# Reading an Antibody Interface: Fifteen Mutants Against a Head-Tail Adaptor Protein

The target is a head-tail adaptor protein, of the family that helps join the head of a tailed phage to its tail. The binder is an antibody Fv, one heavy-chain and one light-chain variable domain. Every structure and outcome here is computed, not measured: these are likely effects according to a structural model, and none has been verified at the bench.

Target sequence: MKKRFATYTDGVLWVCEQTAGKSDFGAVKNARAGSDIKQIEKLNYQEMSKRDQDQDFANSQGRTLSMKVRCLLRPWVTKLNIVKIDETLYSIINVDFDRASRVMYLYLEEVRKL

Starting design: VH: EVKLVESGGGLVQPGGSLRLSCATSGFTNDNGWYAWVRQPPGKALEWLAFILNNDSSTTTDYSASVKGRFTISRDNSQSILYLQMNTLRAEDSATYYCARDDPPLFVLEYWGQGTLVTVSA VL: QVLMTQTPLSLPVSLGDQASISCRSSQSLEDEEGESFLEWYLQKPGQSPKLLIYKASERLSGVPDRFSGSGSGTDFTLKISRVEAEDLGVYYCFQDKKDPYTFGGGTKLEIK

Residues are numbered sequentially along each chain, so antibody numbers may differ from standard schemes.

In its modelled pose, the starting design lays its heavy chain over the target's 73–79 loop. N31 and L52 rest against P75, N54 hydrogen-bonds to the backbone of P75 and V77, and S56 sits by T78. Deeper in, heavy-chain D101 and light-chain D96 form salt bridges with the target's R99, and D96 also reaches R102. Light-chain E33 hydrogen-bonds to T7 at the edge.

Each mutant below is compared with the running best, which changes only when a mutant is predicted to bind better. Try to call each one before reading on.

## 1. Heavy-chain W33D and light-chain D96Y

Does the variant with heavy-chain W33D and light-chain D96Y hold on to the target more tightly? In CDR-H1, W33 lies against the target's R99. In CDR-L3, D96 makes salt bridges with R99 and R102, plus a backbone hydrogen bond to R102.

Seemingly not; its predicted grip loosens greatly, and the running best stays. The model finds no reliable placement for either new residue. A likely reason is that Y96 carries no negative charge to pair with the two arginines, though W33D changes at the same time and the blame can't be divided.

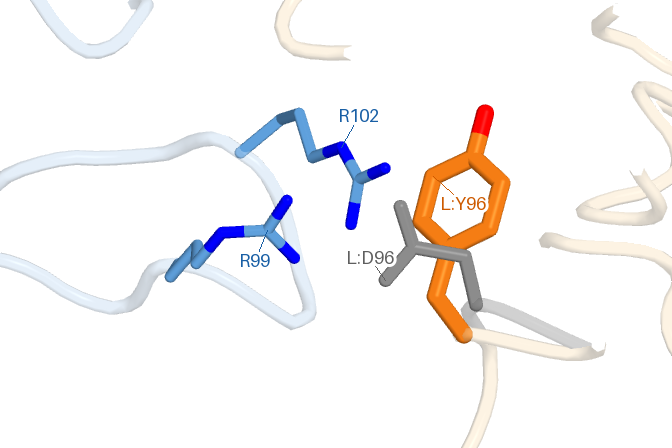
Light-chain D96Y, with the old side chain in gray, the new one in orange and the target's R99 and R102 in blue, laid onto the earlier design's pose. Here and below, any dashes link polar atoms that lie close in one sampled model; the text follows the consensus of the predictions, so the two can differ.

## 2. Heavy-chain N31R and L52G

What's the verdict on heavy-chain N31R with L52G? N31, in CDR-H1, touches the target's P75 and W76. L52, in CDR-H2, fills space against P75 and F97.

Unfavourable, with much weaker predicted binding; the running best is unchanged. Neither replacement settles into a trustworthy position. Glycine has no side chain to cover P75 and F97, which probably hurts, but the pair doesn't show how much N31R adds.

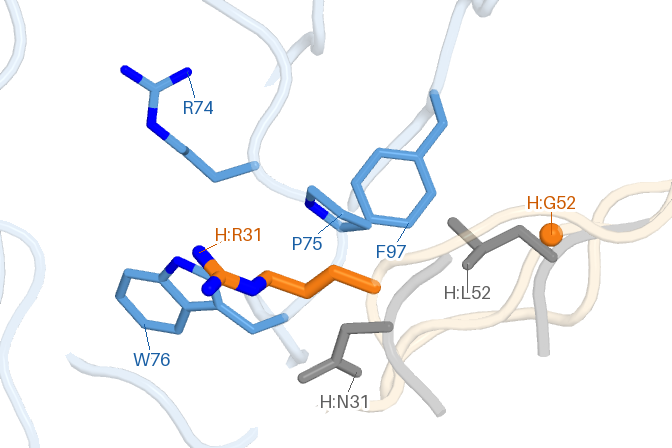
Heavy-chain N31R and L52G near the target's R74, P75, W76 and F97, laid onto the earlier design's pose.

## 3. Heavy-chain F50V and F106Y, light-chain D96E

Report the expected binding outcome of heavy-chain F50V and F106Y with light-chain D96E, relative to the running best. F50 (CDR-H2) lies against the target's R99. F106 (CDR-H3) covers L73 and R102, and its backbone hydrogen-bonds to R99. D96 holds its salt bridges with R99 and R102.

Likely impaired, and severely, relative to the reference, which stays in place. The predicted interface is no longer dependable at any of the three positions. Since D96E keeps the negative charge, loss of charge can't be the explanation there; the longer side chain may fit less well, but the other two mutations could equally be responsible.

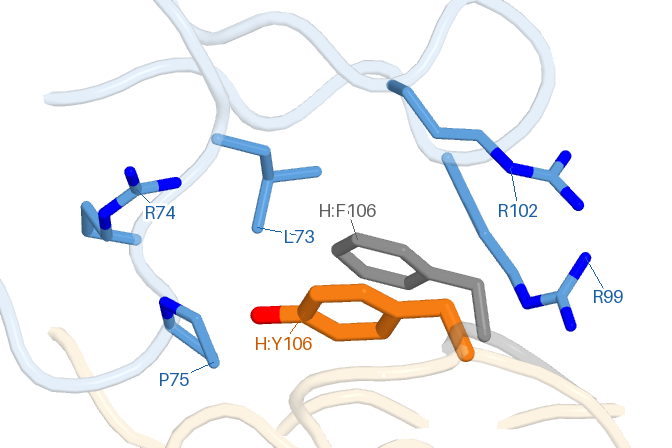
Heavy-chain F106Y near the target's L73, R74, P75, R99 and R102, laid onto the earlier design's pose.

## 4. Heavy-chain S56K and D101Q

Give me a call on heavy-chain S56K with D101Q: keep, cut, or indifferent? S56, in CDR-H2, sits against the target's T78 and hydrogen-bonds to the backbone of K79. D101, in CDR-H3, forms a salt bridge with R99.

Cut; predicted binding worsens by a wide margin, and the running best stands. No believable arrangement emerges for K56 or Q101. Charge offers a plausible account of both: lysine brings a positive group close to the target's K79, while glutamine gives up the negative charge facing R99.

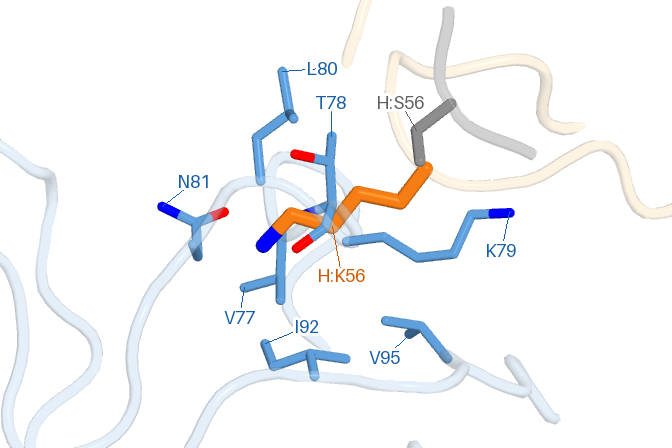
Heavy-chain S56K near the target's V77, T78, K79, L80, N81, I92 and V95, laid onto the earlier design's pose.

## 5. Heavy-chain N31R and D101E

Assuming the variant with heavy-chain N31R and D101E were built, would it beat the running best at binding the target? N31 touches the target's P75 and W76; D101 pairs with R99.

Probably not; it is predicted to fall far short, so the running best remains. This time the model does show a pose, though a shifted one. E101 keeps the salt bridge with R99, but R31 only grazes P75 and W76. Nearby, N29 now meets W76, W33 meets P75 and P103 meets R74, while F106 loses its backbone hydrogen bond to R99. The weakened contact at position 31 may contribute, but these gains and losses don't fully explain so large a drop.

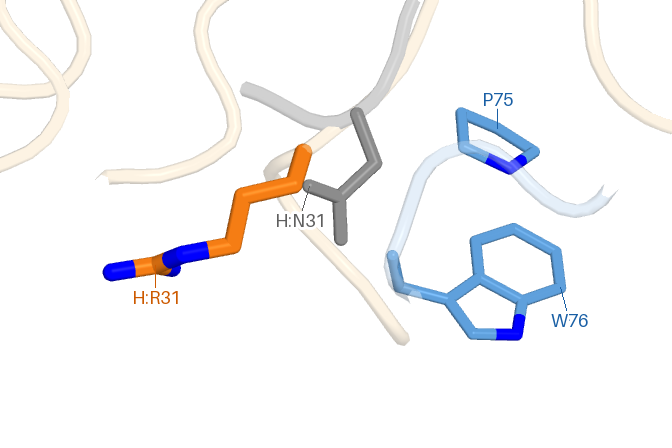
Heavy-chain N31R beside the target's P75 and W76.

## 6. Heavy-chain D101N, light-chain E33K and G34A

Does the variant with heavy-chain D101N and light-chain E33K and G34A hold on to the target more tightly? D101 forms its salt bridge with the target's R99. E33, in CDR-L1, hydrogen-bonds to T7, and its neighbour G34 has no steady contact.

Seemingly not; its predicted grip is far looser, and the running best carries on. All three new residues lack a credible placement. Asparagine is close to aspartate in size but uncharged, so the lost attraction to R99 is a reasonable suspect, with E33K and G34A as possible accomplices.

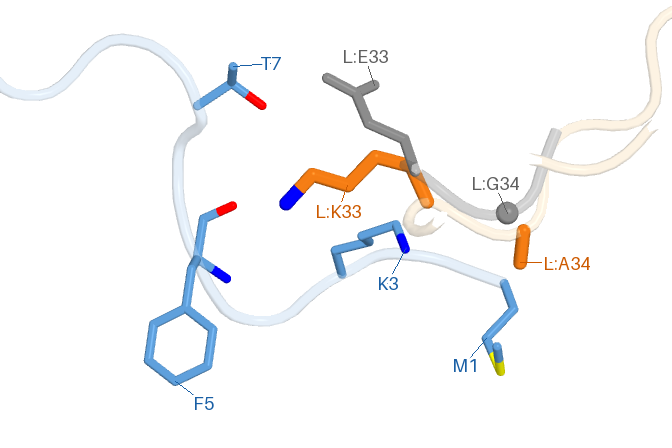
Light-chain E33K and G34A near the target's M1, K3, F5 and T7, laid onto the earlier design's pose.

## 7. Heavy-chain F106I and light-chain G34A

What's the verdict on heavy-chain F106I with light-chain G34A? F106 covers the target's L73 and R102 and offers a backbone hydrogen bond to R99. G34 again touches nothing steadily.

Unfavourable, with much weaker predicted binding; the running best holds its place. The modelled contacts are too uncertain to interpret. Isoleucine is still greasy, so lost hydrophobicity isn't an obvious culprit, and the contacts don't say which mutation does the damage.

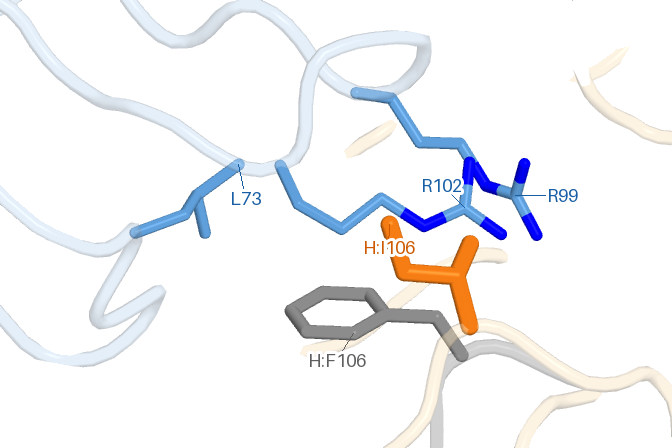
Heavy-chain F106I near the target's L73, R99 and R102, laid onto the earlier design's pose.

## 8. Heavy-chain S56N and S57W, light-chain E33R

Report the expected binding outcome of heavy-chain S56N and S57W with light-chain E33R, relative to the running best. S56 sits against the target's T78 and hydrogen-bonds to the backbone of K79. Its neighbour S57 just brushes V95 and F97. E33 hydrogen-bonds to T7.

Likely impaired relative to the reference, by a large margin, so nothing carries forward. The model can't seat this mutant convincingly. Tryptophan is far bulkier than serine and may crowd a close-fitting stretch, while E33R puts a positive charge near the target's K3; the trial can't separate them.

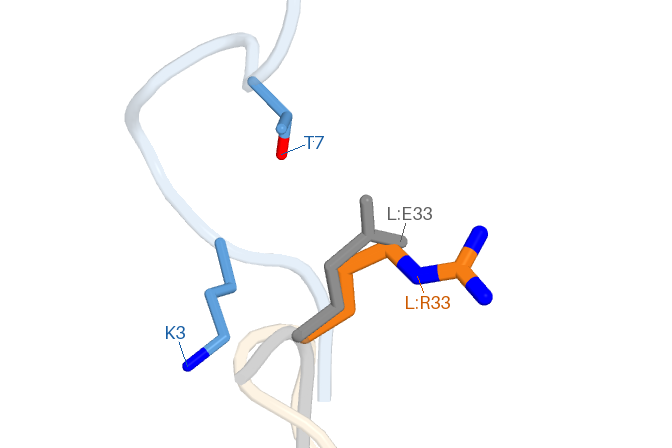
Light-chain E33R near the target's K3 and T7, laid onto the earlier design's pose.

## 9. Light-chain D96Y and Y101V

Give me a call on light-chain D96Y with Y101V: keep, cut, or indifferent? D96 bridges the target's R99 and R102. Y101, also in CDR-L3, makes only slight contact with R99 and A100.

Cut; predicted binding worsens greatly, and the running best stays. Neither new side chain gets a position worth trusting. As in the first mutant, D96Y removes a negative charge that faces two arginines, which probably matters, though Y101V is not cleared.

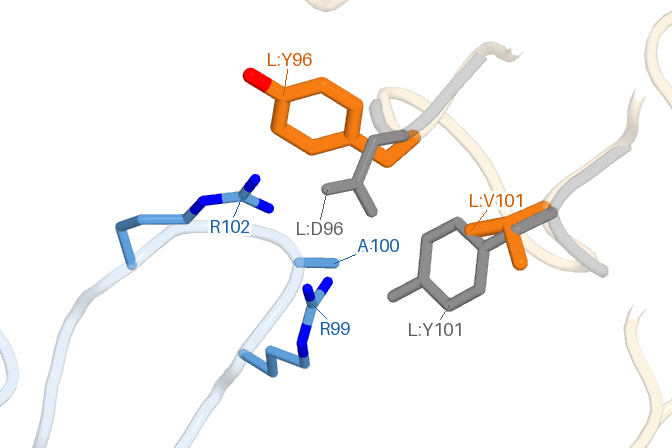
Light-chain D96Y and Y101V near the target's R99, A100 and R102, laid onto the earlier design's pose.

## 10. Heavy-chain L52T and light-chain Y101T

Assuming the variant with heavy-chain L52T and light-chain Y101T were built, would it beat the running best at binding the target? L52 nestles against the target's P75 and F97. Y101 lightly meets R99 and A100.

Probably not; it is expected to fall well short, and the running best is kept. No firm interface is predicted. Threonine is smaller and more polar than leucine, a likely handicap beside a proline and a phenylalanine, but Y101T may share the cost.

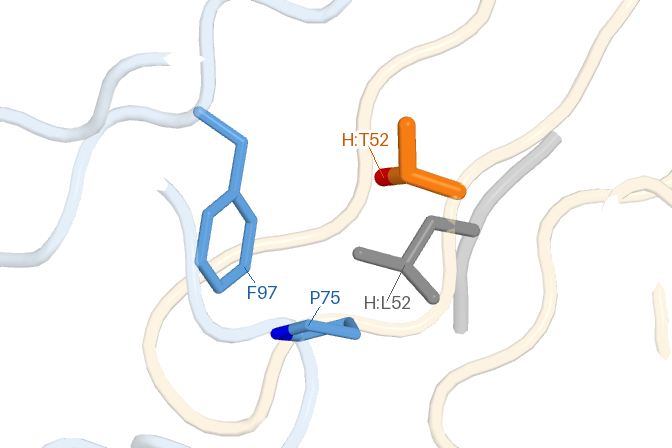
Heavy-chain L52T near the target's P75 and F97, laid onto the earlier design's pose.

## 11. Heavy-chain D55N, D101E and F106M

Does the variant with heavy-chain D55N, D101E and F106M hold on to the target more tightly? D55, in CDR-H2, has no steady contact. D101 pairs with the target's R99. F106 covers L73 and R102, with its backbone bonded to R99.

Seemingly yes: predicted binding improves, and all three mutations carry forward into a new running best. E101 keeps the salt bridge with R99. M106 still lies against R102, and its backbone hydrogen bond moves from R99 to R102. W33 now also reaches L73 and P103 reaches W76, while N31 gives up P75. Glutamate's preserved charge and methionine's hydrophobic side chain plausibly suit their sites, but no single mutation earns the credit.

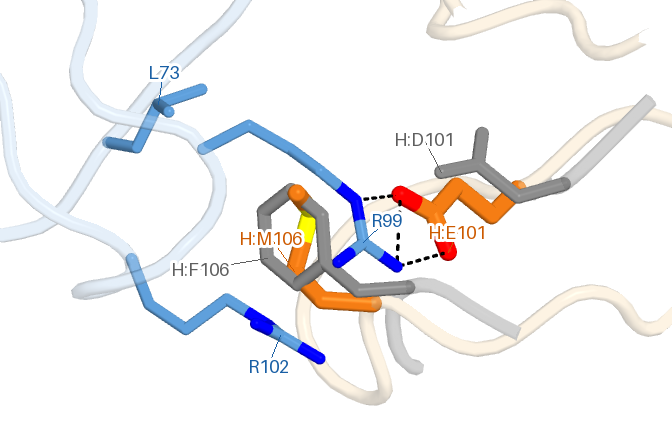
Heavy-chain F106M and D101E near the target's L73, R99 and R102.

## 12. Heavy-chain W33F and light-chain F37L

What's the verdict on heavy-chain W33F with light-chain F37L? In the new running best, W33 rests against the target's L73 and R99, and light-chain F37, in CDR-L1, against R102.

Favourable: predicted binding improves again, and both mutations join the running best. F33 keeps the contacts with L73 and R99, while L37 now only skims A100 and R102. Elsewhere, N31 regains P75, heavy-chain S57 meets F97 and light-chain Y101 settles on R99, at the cost of P103's contact with W76. Phenylalanine is smaller than tryptophan but still aromatic, which may be why the contact survives; the share due to F37L is unknown.

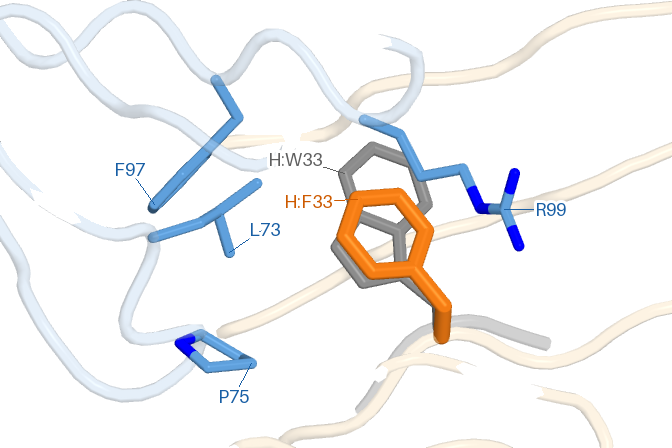
Heavy-chain W33F near the target's L73, P75, F97 and R99.

## 13. Heavy-chain N31R and S56G

Report the expected binding outcome of heavy-chain N31R with S56G, relative to the running best. N31 touches the target's P75 and W76. S56 now rests against T78, without its earlier hydrogen bond to K79.

Likely impaired relative to the reference, which stays. R31 does find a role, lying against W76 and hydrogen-bonding to its backbone, but it loses P75. G56 hardly meets T78, S57 drops F97, and M106 gains a backbone hydrogen bond to R99. Glycine's missing side chain probably explains the thinner contact with T78, though not necessarily the whole decline.

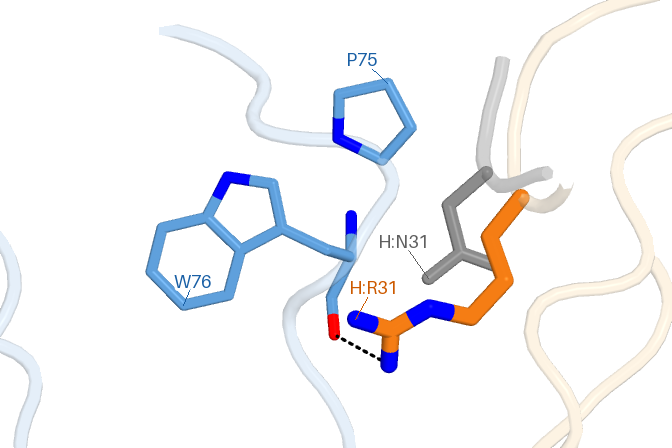
Heavy-chain N31R beside the target's P75 and W76.

## 14. Heavy-chain S56G, L105I and E109D

Give me a call on heavy-chain S56G with L105I and E109D: keep, cut, or indifferent? S56 rests against the target's T78. L105 and E109, both in CDR-H3, have no steady contact with the target.

Cut; predicted binding worsens sharply, and the running best is retained. The model offers no secure pose. S56G again removes a small side chain from T78, but the contacts don't explain so large a loss, and the two CDR-H3 mutations could matter indirectly.

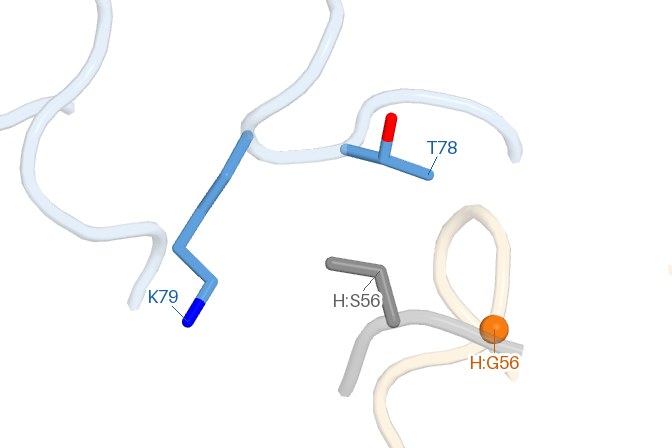
Heavy-chain S56G near the target's T78 and K79, laid onto the earlier design's pose.

## 15. Heavy-chain L52I, light-chain E32T and Y101E

Assuming the variant with heavy-chain L52I and light-chain E32T and Y101E were built, would it beat the running best at binding the target? L52 fills the space by the target's P75 and F97. E32, in CDR-L1, forms a salt bridge with R70. Y101 lies against R99 and A100 and hydrogen-bonds to the backbone of A100.

Probably not; it is predicted to fall far short. None of the new residues lands in a reliable position. E32T gives up the charge that pairs with R70, a likely loss, but the three mutations can't be told apart.

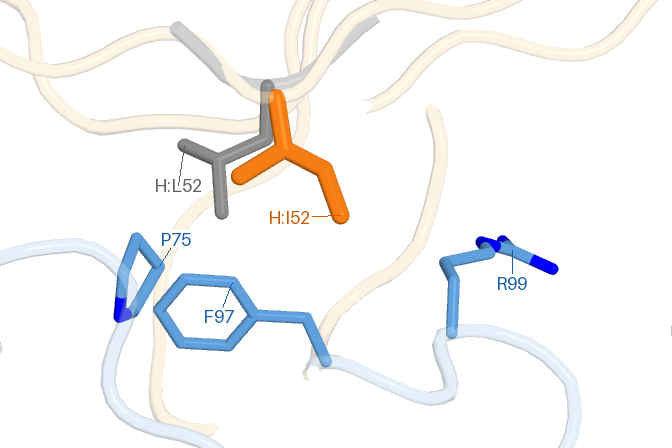
Heavy-chain L52I near the target's P75, F97 and R99, laid onto the earlier design's pose.

## The overall best

The mutant from trial 12 finishes as the running best. It differs from the starting design by heavy-chain W33F, D55N, D101E and F106M and light-chain F37L, and is predicted to bind better than that start.

Final design: VH: EVKLVESGGGLVQPGGSLRLSCATSGFTNDNGFYAWVRQPPGKALEWLAFILNNNSSTTTDYSASVKGRFTISRDNSQSILYLQMNTLRAEDSATYYCAREDPPLMVLEYWGQGTLVTVSA VL: QVLMTQTPLSLPVSLGDQASISCRSSQSLEDEEGESLLEWYLQKPGQSPKLLIYKASERLSGVPDRFSGSGSGTDFTLKISRVEAEDLGVYYCFQDKKDPYTFGGGTKLEIK

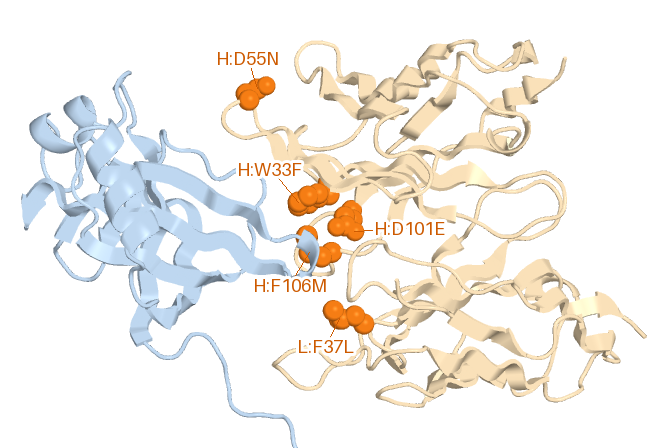
The whole final complex, with the target in pale blue, the binder in pale orange and the side chains that differ from the start as orange spheres.

## What does this target want from a binder?

The predictions favor negative charge facing the target's arginines. At heavy-chain 101, aspartate or glutamate keeps the bridge to R99, while both uncharged replacements sit in losing mutants. Light-chain D96 looks more exacting: tyrosine and even glutamate appear only in losers. Light-chain E32 and E33 seem worth keeping too, opposite R70 and T7.

They also favor a snug hydrophobic surface. Heavy-chain L52 suits P75 and F97, and glycine, threonine and isoleucine all coincide with losses. Position 33 accepts phenylalanine in place of tryptophan, and position 106 accepts methionine, whereas tyrosine and isoleucine there accompany failures. F50, over R99, is best left alone on the thin evidence of one combined trial.

At the 73–79 loop, small polar residues fare best: N31 by P75 and W76, and S56 by T78. Arginine at 31 and lysine, asparagine or glycine at 56 never appear in an improved mutant. Light-chain Y101 also looks worth preserving, since valine, threonine and glutamate all come with losses.

What to avoid, then, is removing acids that face arginines, adding positive charge near K3 or K79, and hollowing out the contact with P75 and F97. Nearly every mutant combines several mutations, so these are leanings rather than proofs; single mutations would be the cleanest way to test them.